# Reading a nanobody interface with a NIPSNAP protein

A tryptophan on a helix, ringed by charged residues, marked the site on this target, a NIPSNAP domain-containing protein from Actinomycetes. The binder was a nanobody that met the site with all three CDR loops.

Target sequence: MPATTQVRTYTVREGLLDEWVRRWQEEIVPLRLKFGFCLGGAWIDRERHHFIWEISFEGPETFAERNRHYWDSPEREAMALNPEDYLLSTDVREVTRVY

Starting nanobody: QVQLVESGGGLVQAGGSLRLSCAASGFRVSKYTMAWFRRAPGKEREFVAYIRGSRGITEYTDSVKGRFTISRDHAKNTVSLQMNSLRPEDTAVYYCAKKLGIDSPEYELWGQGTRVTVSA

Predicted structure:
């Protein structure tokens, strides 16, 4: 299989959706790209307070192994953004592209 | 470099109390979901409690609600479990665990465990 792809649906605290999107764009996206992840689309559902995005990885190590390196990195530890303060829940699904 | 070290286990009579402590190095406990699990003899490991977020949101398994309190100390970078009104059924090895990040359902870093024995 060439790549592992996840579709992630985050439920964001009321009132924080726009701030989450801004900080996700400014802080999370660059670091994810630095770690070799590919990012697909990203969307919001304002009525449900959802942030939805695609992330994939293809490499000699698994998605899970690279994700561990991302979270264990000095850069992620230094990141001011703490997702635990914005997100009420996360739904993470591994998906297979059909189109 | 990253590790969790539990302490505070021991032998206690039913109705007694113990306080478990989990010292974290290599990361800030306030940035992650931190949890206690336990494994009783002959049983599977089960969730006990977690604490997450800057405001310290907590959840507990039903059997310990009102008796156990999870907390953390940012200065010491520790997570604690205050266990009151202990029962023989609470006898287990207690483990501290850290989620990899909010995007993972799995706990990825575990301590070695501390044994709690509650005698009748």
């Amino acid at each position: 299989m060439p790549a592992t792809t996840q579709v992630r649906t985050y439920t964001v605290r009321e009132g924080l959706l726009d701030e989450w999107v801004r900080r996700w764009q400014e802080e999370i996206v660059p670091l994810r790209l630095k770690f070799g992840f590919c990012l697909g689309g990203a969307w919001i559902d304002r009525e449900r307070h959802h942030f939805i995005w695609e992330i994939s990885f293809e490499g000699p190590e698994t998605f899970a192994e690279r994700n561990r390196h991302y979270w264990d990195s000095p850069e992620r530890e230094a990141m001011a953004l703490n997702p635990e303060d914005y997100l009420l829940s996360t739904d993470v699904r591994e998906v297979t592209r059909v189109y | 470099q990253v590790q969790l070290v539990e302490s505070g286990g021991g032998l206690v009579q039913a109705g007694g109390s113990l306080r478990l402590s989990c010292a974290a190095s290599g990361f800030r406990v306030s940035k992650y979901t931190m949890a206690w699990f336990r494994r009783a003899p002959g049983k599977e490991r089960e969730f006990v409690a977690y604490i997450r977020g800057s405001r310290g949101i907590t959840e507990y398994t039903d059997s310990v609600k009102g008796r156990f309190t999870i907390s953390r100390d940012h200065a010491k970078n520790t997570v604690s479990l205050q266990m009151n009104s202990l029962r023989p059924e609470d006898t287990a090895v207690y483990y501290c665990a850290k989620k990899l990040g909010i995007d993972s359902p799995e706990y990825e870093l575990w301590g070695q465990g501390t044994r709690v024995t509650v005698s009748a």

All structures were computed, and every change in binding was a prediction rather than a measurement. Each trial was compared with the parent, the best design up to that point. Numbering runs sequentially along each chain, not by an antibody scheme.

## CDR3 beside the target's W71

Trial 1, I102V in CDR3, was expected to help. Isoleucine had rested against target residues P83, E84, L87 and T90. Valine kept the backbone hydrogen bond to T90 but traded packing on that residue for packing on W71. Being one carbon smaller may have let it settle nearer the tryptophan. V102 was carried forward.

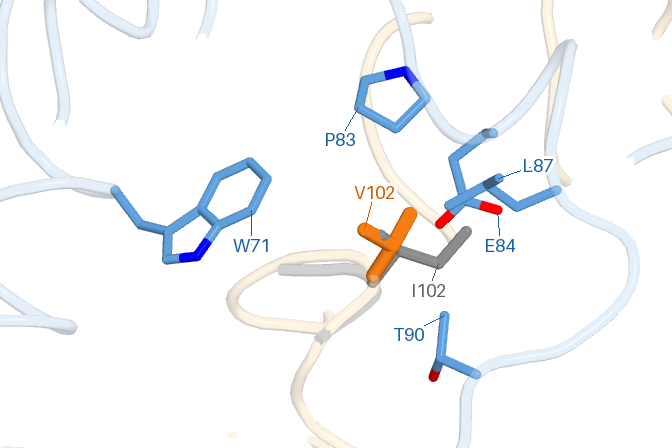
I102V, with the old side chain in gray, the new one in orange, and target residues W71, P83, E84, L87 and T90 in blue. These views use one predicted model apiece and draw its polar contacts as dashes; the text follows the consensus of the predictions, so the two can differ.

In trial 2, the neighboring substitution D103P was predicted to hurt badly. The aspartate had formed salt bridges with the target's R8 and R32 and hydrogen bonds with N67 and W71. Proline offers no such chemistry and also constrains the backbone. The variant could not be placed reliably on the target, and D103 stayed.

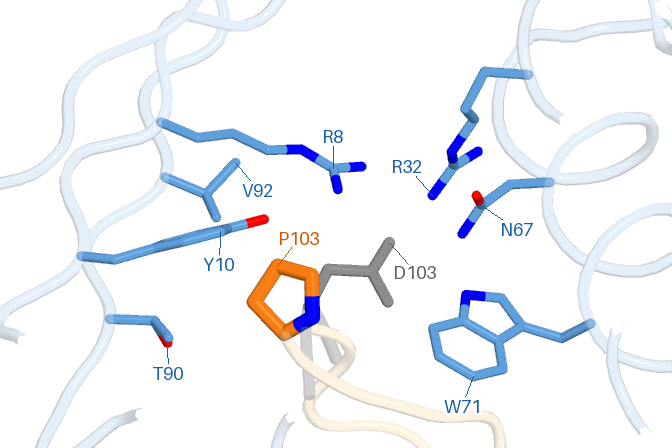
D103P among target residues including R8, R32, N67 and W71.

## CDR2 at E84 and D85, and the loops around it

G53D, in CDR2, was expected to help in trial 3. Glycine had only grazed the target's E84 and D85. Aspartate packed against E84, made a backbone hydrogen bond to it and formed a salt bridge with target R13. These gains apparently outweighed its closeness to the negative D85 and the loss of binder R52's salt bridge to E84. D53 joined the parent.

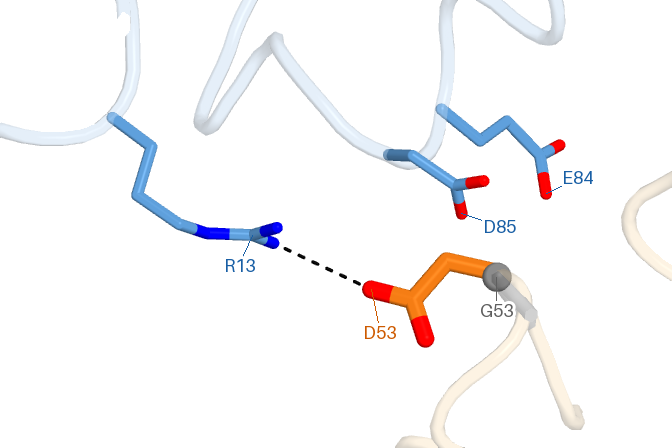
G53D with target residues R13, E84 and D85.

Trial 4 put L100Y into CDR3, a substitution predicted to hurt. Leucine and tyrosine both lay against the target's R68 and W71, so the contacts did not explain the difference. The larger, stiffer ring may have fitted less comfortably, and leucine was kept.

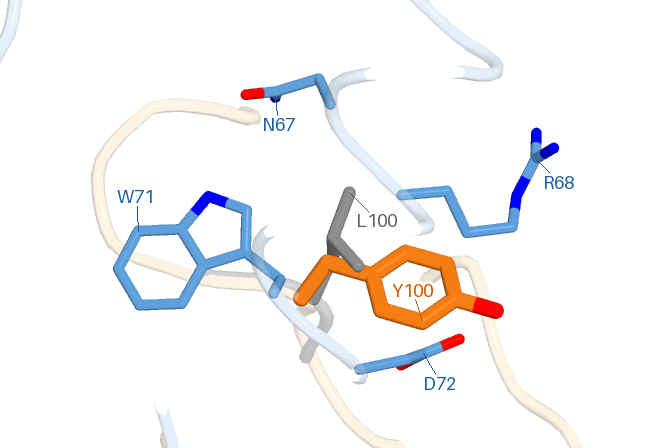
L100Y beside target residues N67, R68, W71 and D72.

Little change was expected from S54I, the CDR2 substitution of trial 5. Isoleucine replaced serine's side-chain hydrogen bond to target D85 with packing, while the backbone bond survived. Nearby, binder D53 lost its hold on E84, but binder R52 regained its salt bridge there and R55 leaned on target R13. The exchanges seemed to cancel, and the parent stood.

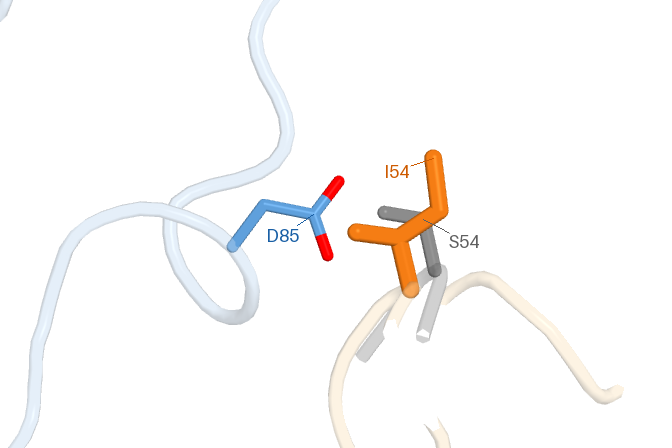
S54I next to target residue D85.

In trial 6, G101K in CDR3 was expected to hurt severely. Glycine had made only glancing contact with target W71, and the lysine variant yielded no trustworthy bound structure. A glycine can matter while touching very little, because it fits tight spaces and permits unusual backbone angles.

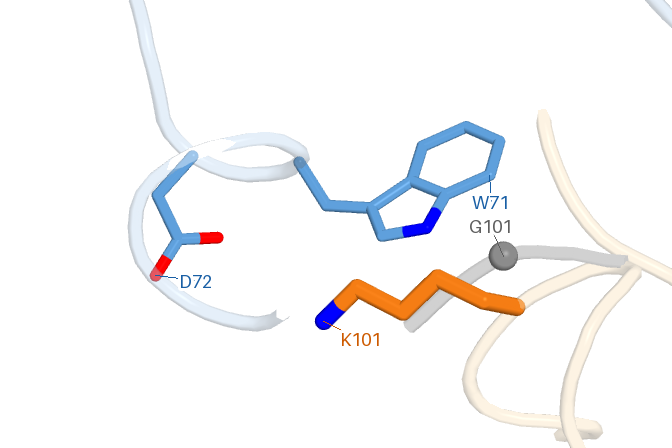
G101K with target residues W71 and D72.

Trial 7, S30M in CDR1, left predicted binding about the same. Serine and methionine each merely brushed the target's N82, so the longer, hydrophobic side chain seemed to find nothing to hold. It was not adopted.

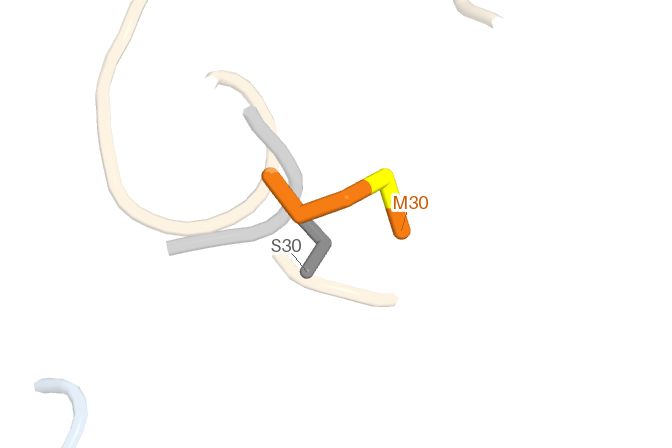
S30M, with no target residue near enough to be drawn.

R52F in CDR2 was expected to hurt in trial 8. Arginine had packed against target E84 and donated hydrogen bonds to the backbone of E84 and L87. Phenylalanine retained only the packing. It removed a positive charge from beside target R13, but that relief was probably worth less than the lost bonds.

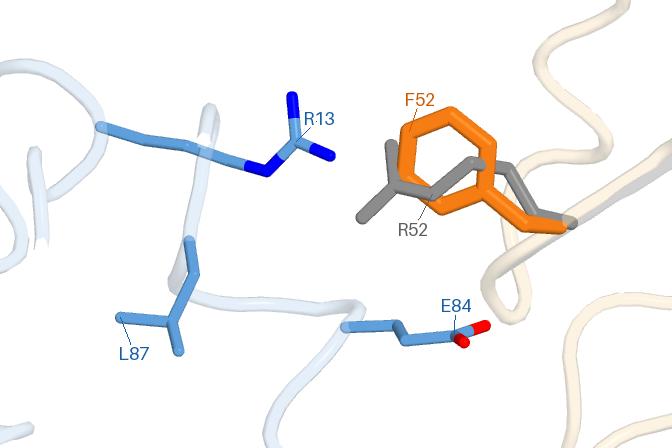
R52F with target residues R13, E84 and L87.

Trial 9 returned to CDR3 with G101S, which was predicted to hurt greatly. Serine actually packed against target W71, which glycine had scarcely reached, so more contact did not mean a better design. With a small side chain faring poorly as well as a long one, the loop likely needed glycine's backbone freedom or its lack of bulk.

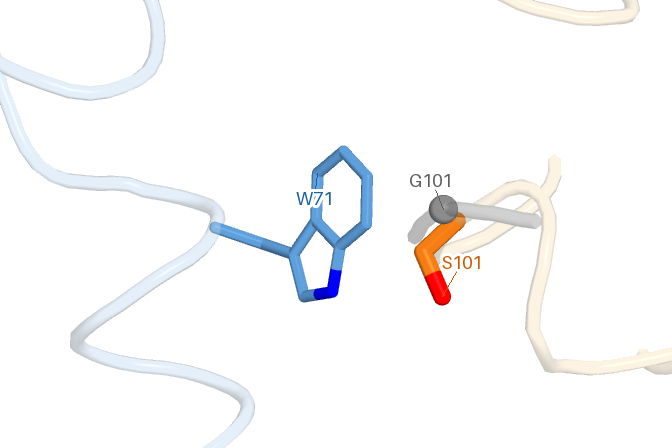
G101S beside target residue W71.

## CDR1 along E77 and E84, and CDR3 at R8

The CDR1 substitution Y32H was expected to help in trial 10. Tyrosine had hydrogen-bonded to target E77, and histidine both kept that bond and packed against the glutamate. In CDR3, binder E106 also gained a salt bridge to target R68. The smaller polar ring may have allowed a closer fit across the site. H32 entered the parent alongside D53 and V102.

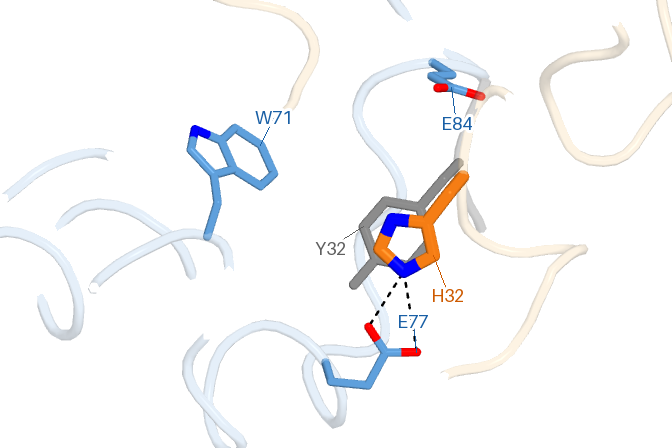
Y32H with target residues W71, E77 and E84.

One position along, T33Y was predicted to hurt in trial 11. Threonine had hydrogen-bonded to target E84 through side chain and backbone, whereas tyrosine simply lay against it. Binder R52 and D53 also lost hydrogen bonds to E84, although they gained salt bridges to E84 and R13, respectively. The ring seemed a poor replacement for a compact hydrogen-bond donor.

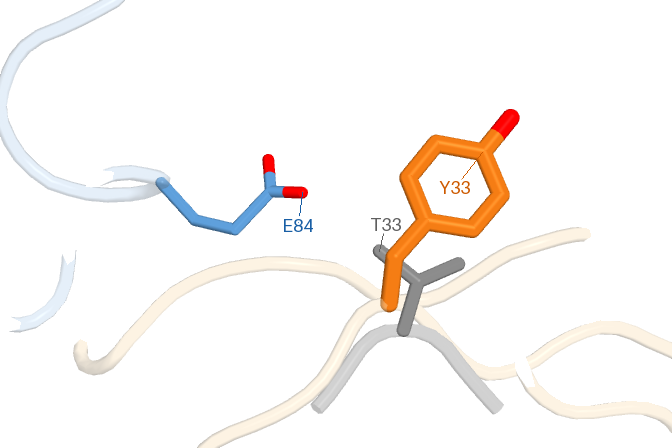
T33Y against target residue E84.

Trial 12 reversed a CDR3 charge with D103K and was expected to hurt badly. Lysine put a positive charge where aspartate had paired with the target's R8 and R32, and no dependable binding arrangement emerged. Together with the proline result, this suggested that the basic patch needed its acidic partner.

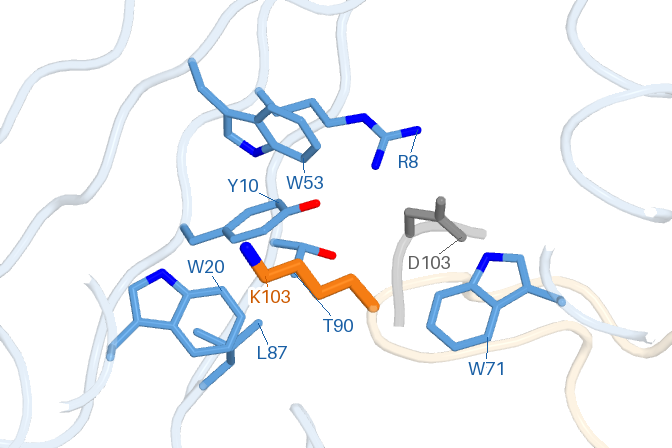
D103K laid onto the parent's pose, with target residues including R8, Y10, W71 and T90.

In trial 13, T33R in CDR1 was expected neither to help nor to hurt. Arginine gave up threonine's hydrogen bonds to target E84 for packing and a salt bridge. Binder R52 also gained a salt bridge to E84, while D53 lost its backbone bond there. Unlike tyrosine, arginine supplied a polar interaction of its own, which may explain why it broke even. T33 was retained.

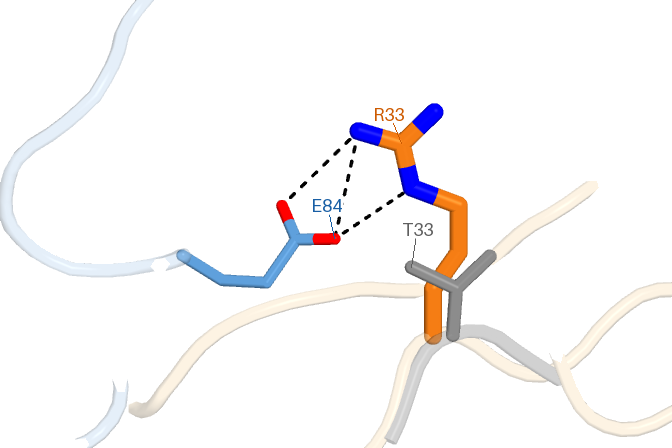
T33R against target residue E84.

R28K, also in CDR1, made no appreciable predicted difference in trial 14. Both residues reached target E77 through a backbone hydrogen bond, which would be largely indifferent to a swap of basic side chains. Binder V102 lost its packing on target L87 at no evident cost, and the parent was unchanged.

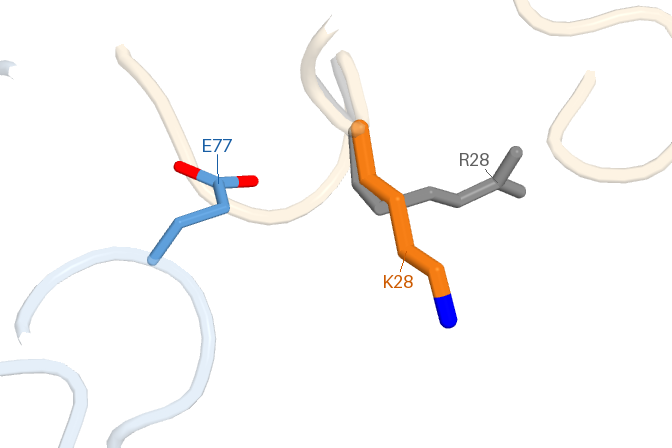
R28K near target residue E77.

## CDR2 and CDR1 across the target's E77 to D85

Trial 15 tested D53S in CDR2, which was expected to hurt. Serine kept the backbone bond to target E84 and added hydrogen bonds to N82 and E84, but lost aspartate's packing on E84 and D85. Its binder neighbors rearranged around E84: T33 and R52 lost hydrogen bonds involving backbone, while R52 gained a salt bridge and S54 made new contacts. The parent's network was apparently the better one.

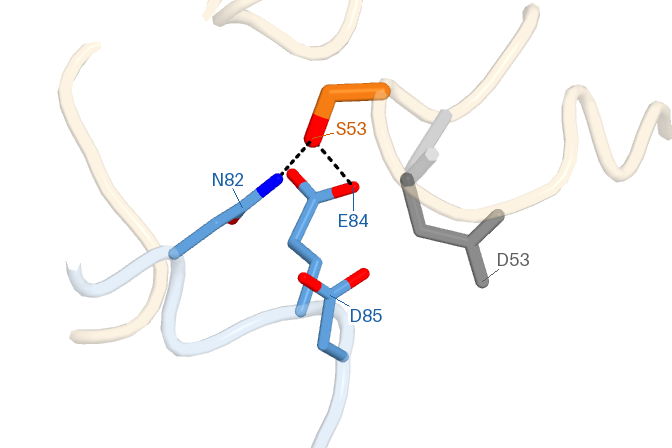
D53S with target residues N82, E84 and D85.

At the same position, D53I was predicted to hurt severely in trial 16. Isoleucine packed against the target's N82 and E84 and kept the backbone bond. Binder T33 and R52 lost the same hydrogen bonds as with serine, and H32 no longer packed on target E77. A branched hydrophobic group probably suited this polar stretch poorly, on top of disturbing its neighbors.

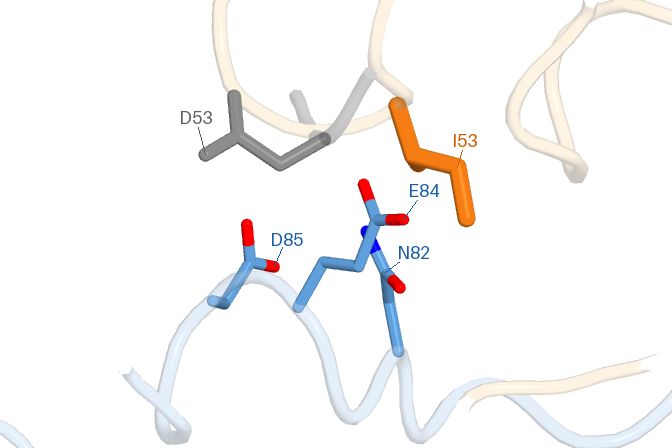
D53I with target residues N82, E84 and D85.

In trial 17, the CDR1 substitution H32T was expected to hurt. Histidine's hydrogen bond and packing with target E77 disappeared, leaving threonine in faint contact with E84. Tyrosine and histidine had both reached E77, so threonine was likely too short.

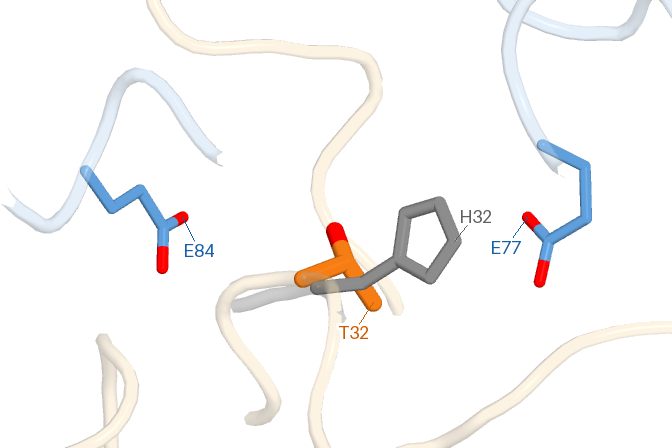
H32T with target residues E77 and E84.

K31Q, next door in CDR1, was predicted to hurt in trial 18. Glutamine preserved lysine's hydrogen bond to the backbone of target E77 and added contacts with E77, A80 and N82. However, it removed a positive charge from beside an acidic surface, and binder T33 and R52 again lost hydrogen bonds to E84. Either cost could have outweighed the gains, and K31 stayed.

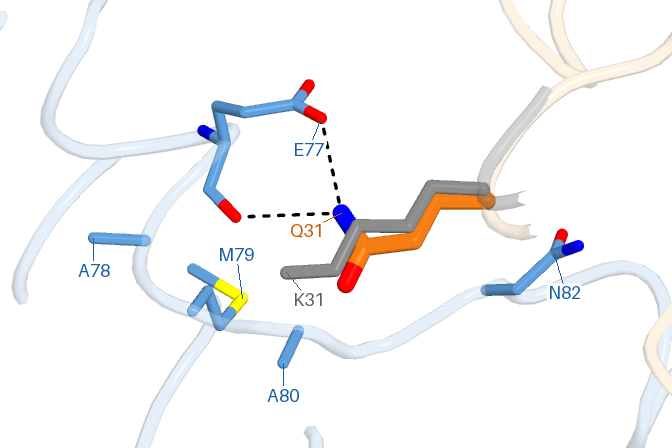
K31Q with target residues E77, A78, M79, A80 and N82.

## The interface as a whole

The best design of the series carried Y32H+G53D+I102V and was predicted to bind far better than the starting nanobody, with a confidently modelled interface.

Its sequence: QVQLVESGGGLVQAGGSLRLSCAASGFRVSKHTMAWFRRAPGKEREFVAYIRDSRGITEYTDSVKGRFTISRDHAKNTVSLQMNSLRPEDTAVYYCAKKLGVDSPEYELWGQGTRVTVSA

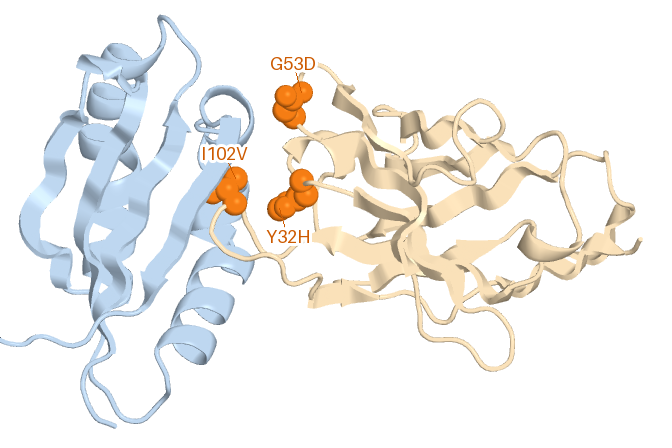
The final complex, with the target in pale blue, the binder in pale orange and the side chains of Y32H+G53D+I102V as orange spheres.

Around the target's W71, the predictions favored a compact CDR3: leucine over tyrosine at 100, glycine at 101, valine over isoleucine at 102, and aspartate at 103 to meet target R8 and R32. Along the target's acidic stretch, they favored lysine at 31 and histidine at 32 facing E77, with threonine or arginine at 33, arginine at 52 and aspartate at 53 gathered around E84. The salt bridge from binder D53 to target R13 came and went between models, so it was an uncertain explanation for that preference. Binder positions 28, 30 and 54 tolerated the substitutions tried.

The predictions argued most strongly against a side chain at 101, loss of the acid at 103 and hydrophobic bulk at 53. They also disfavored aromatic rings in place of the hydrogen-bond donors at 33 and 52, and variants that gained local contacts while binder T33 and R52 both lost hydrogen bonds to the target's E84.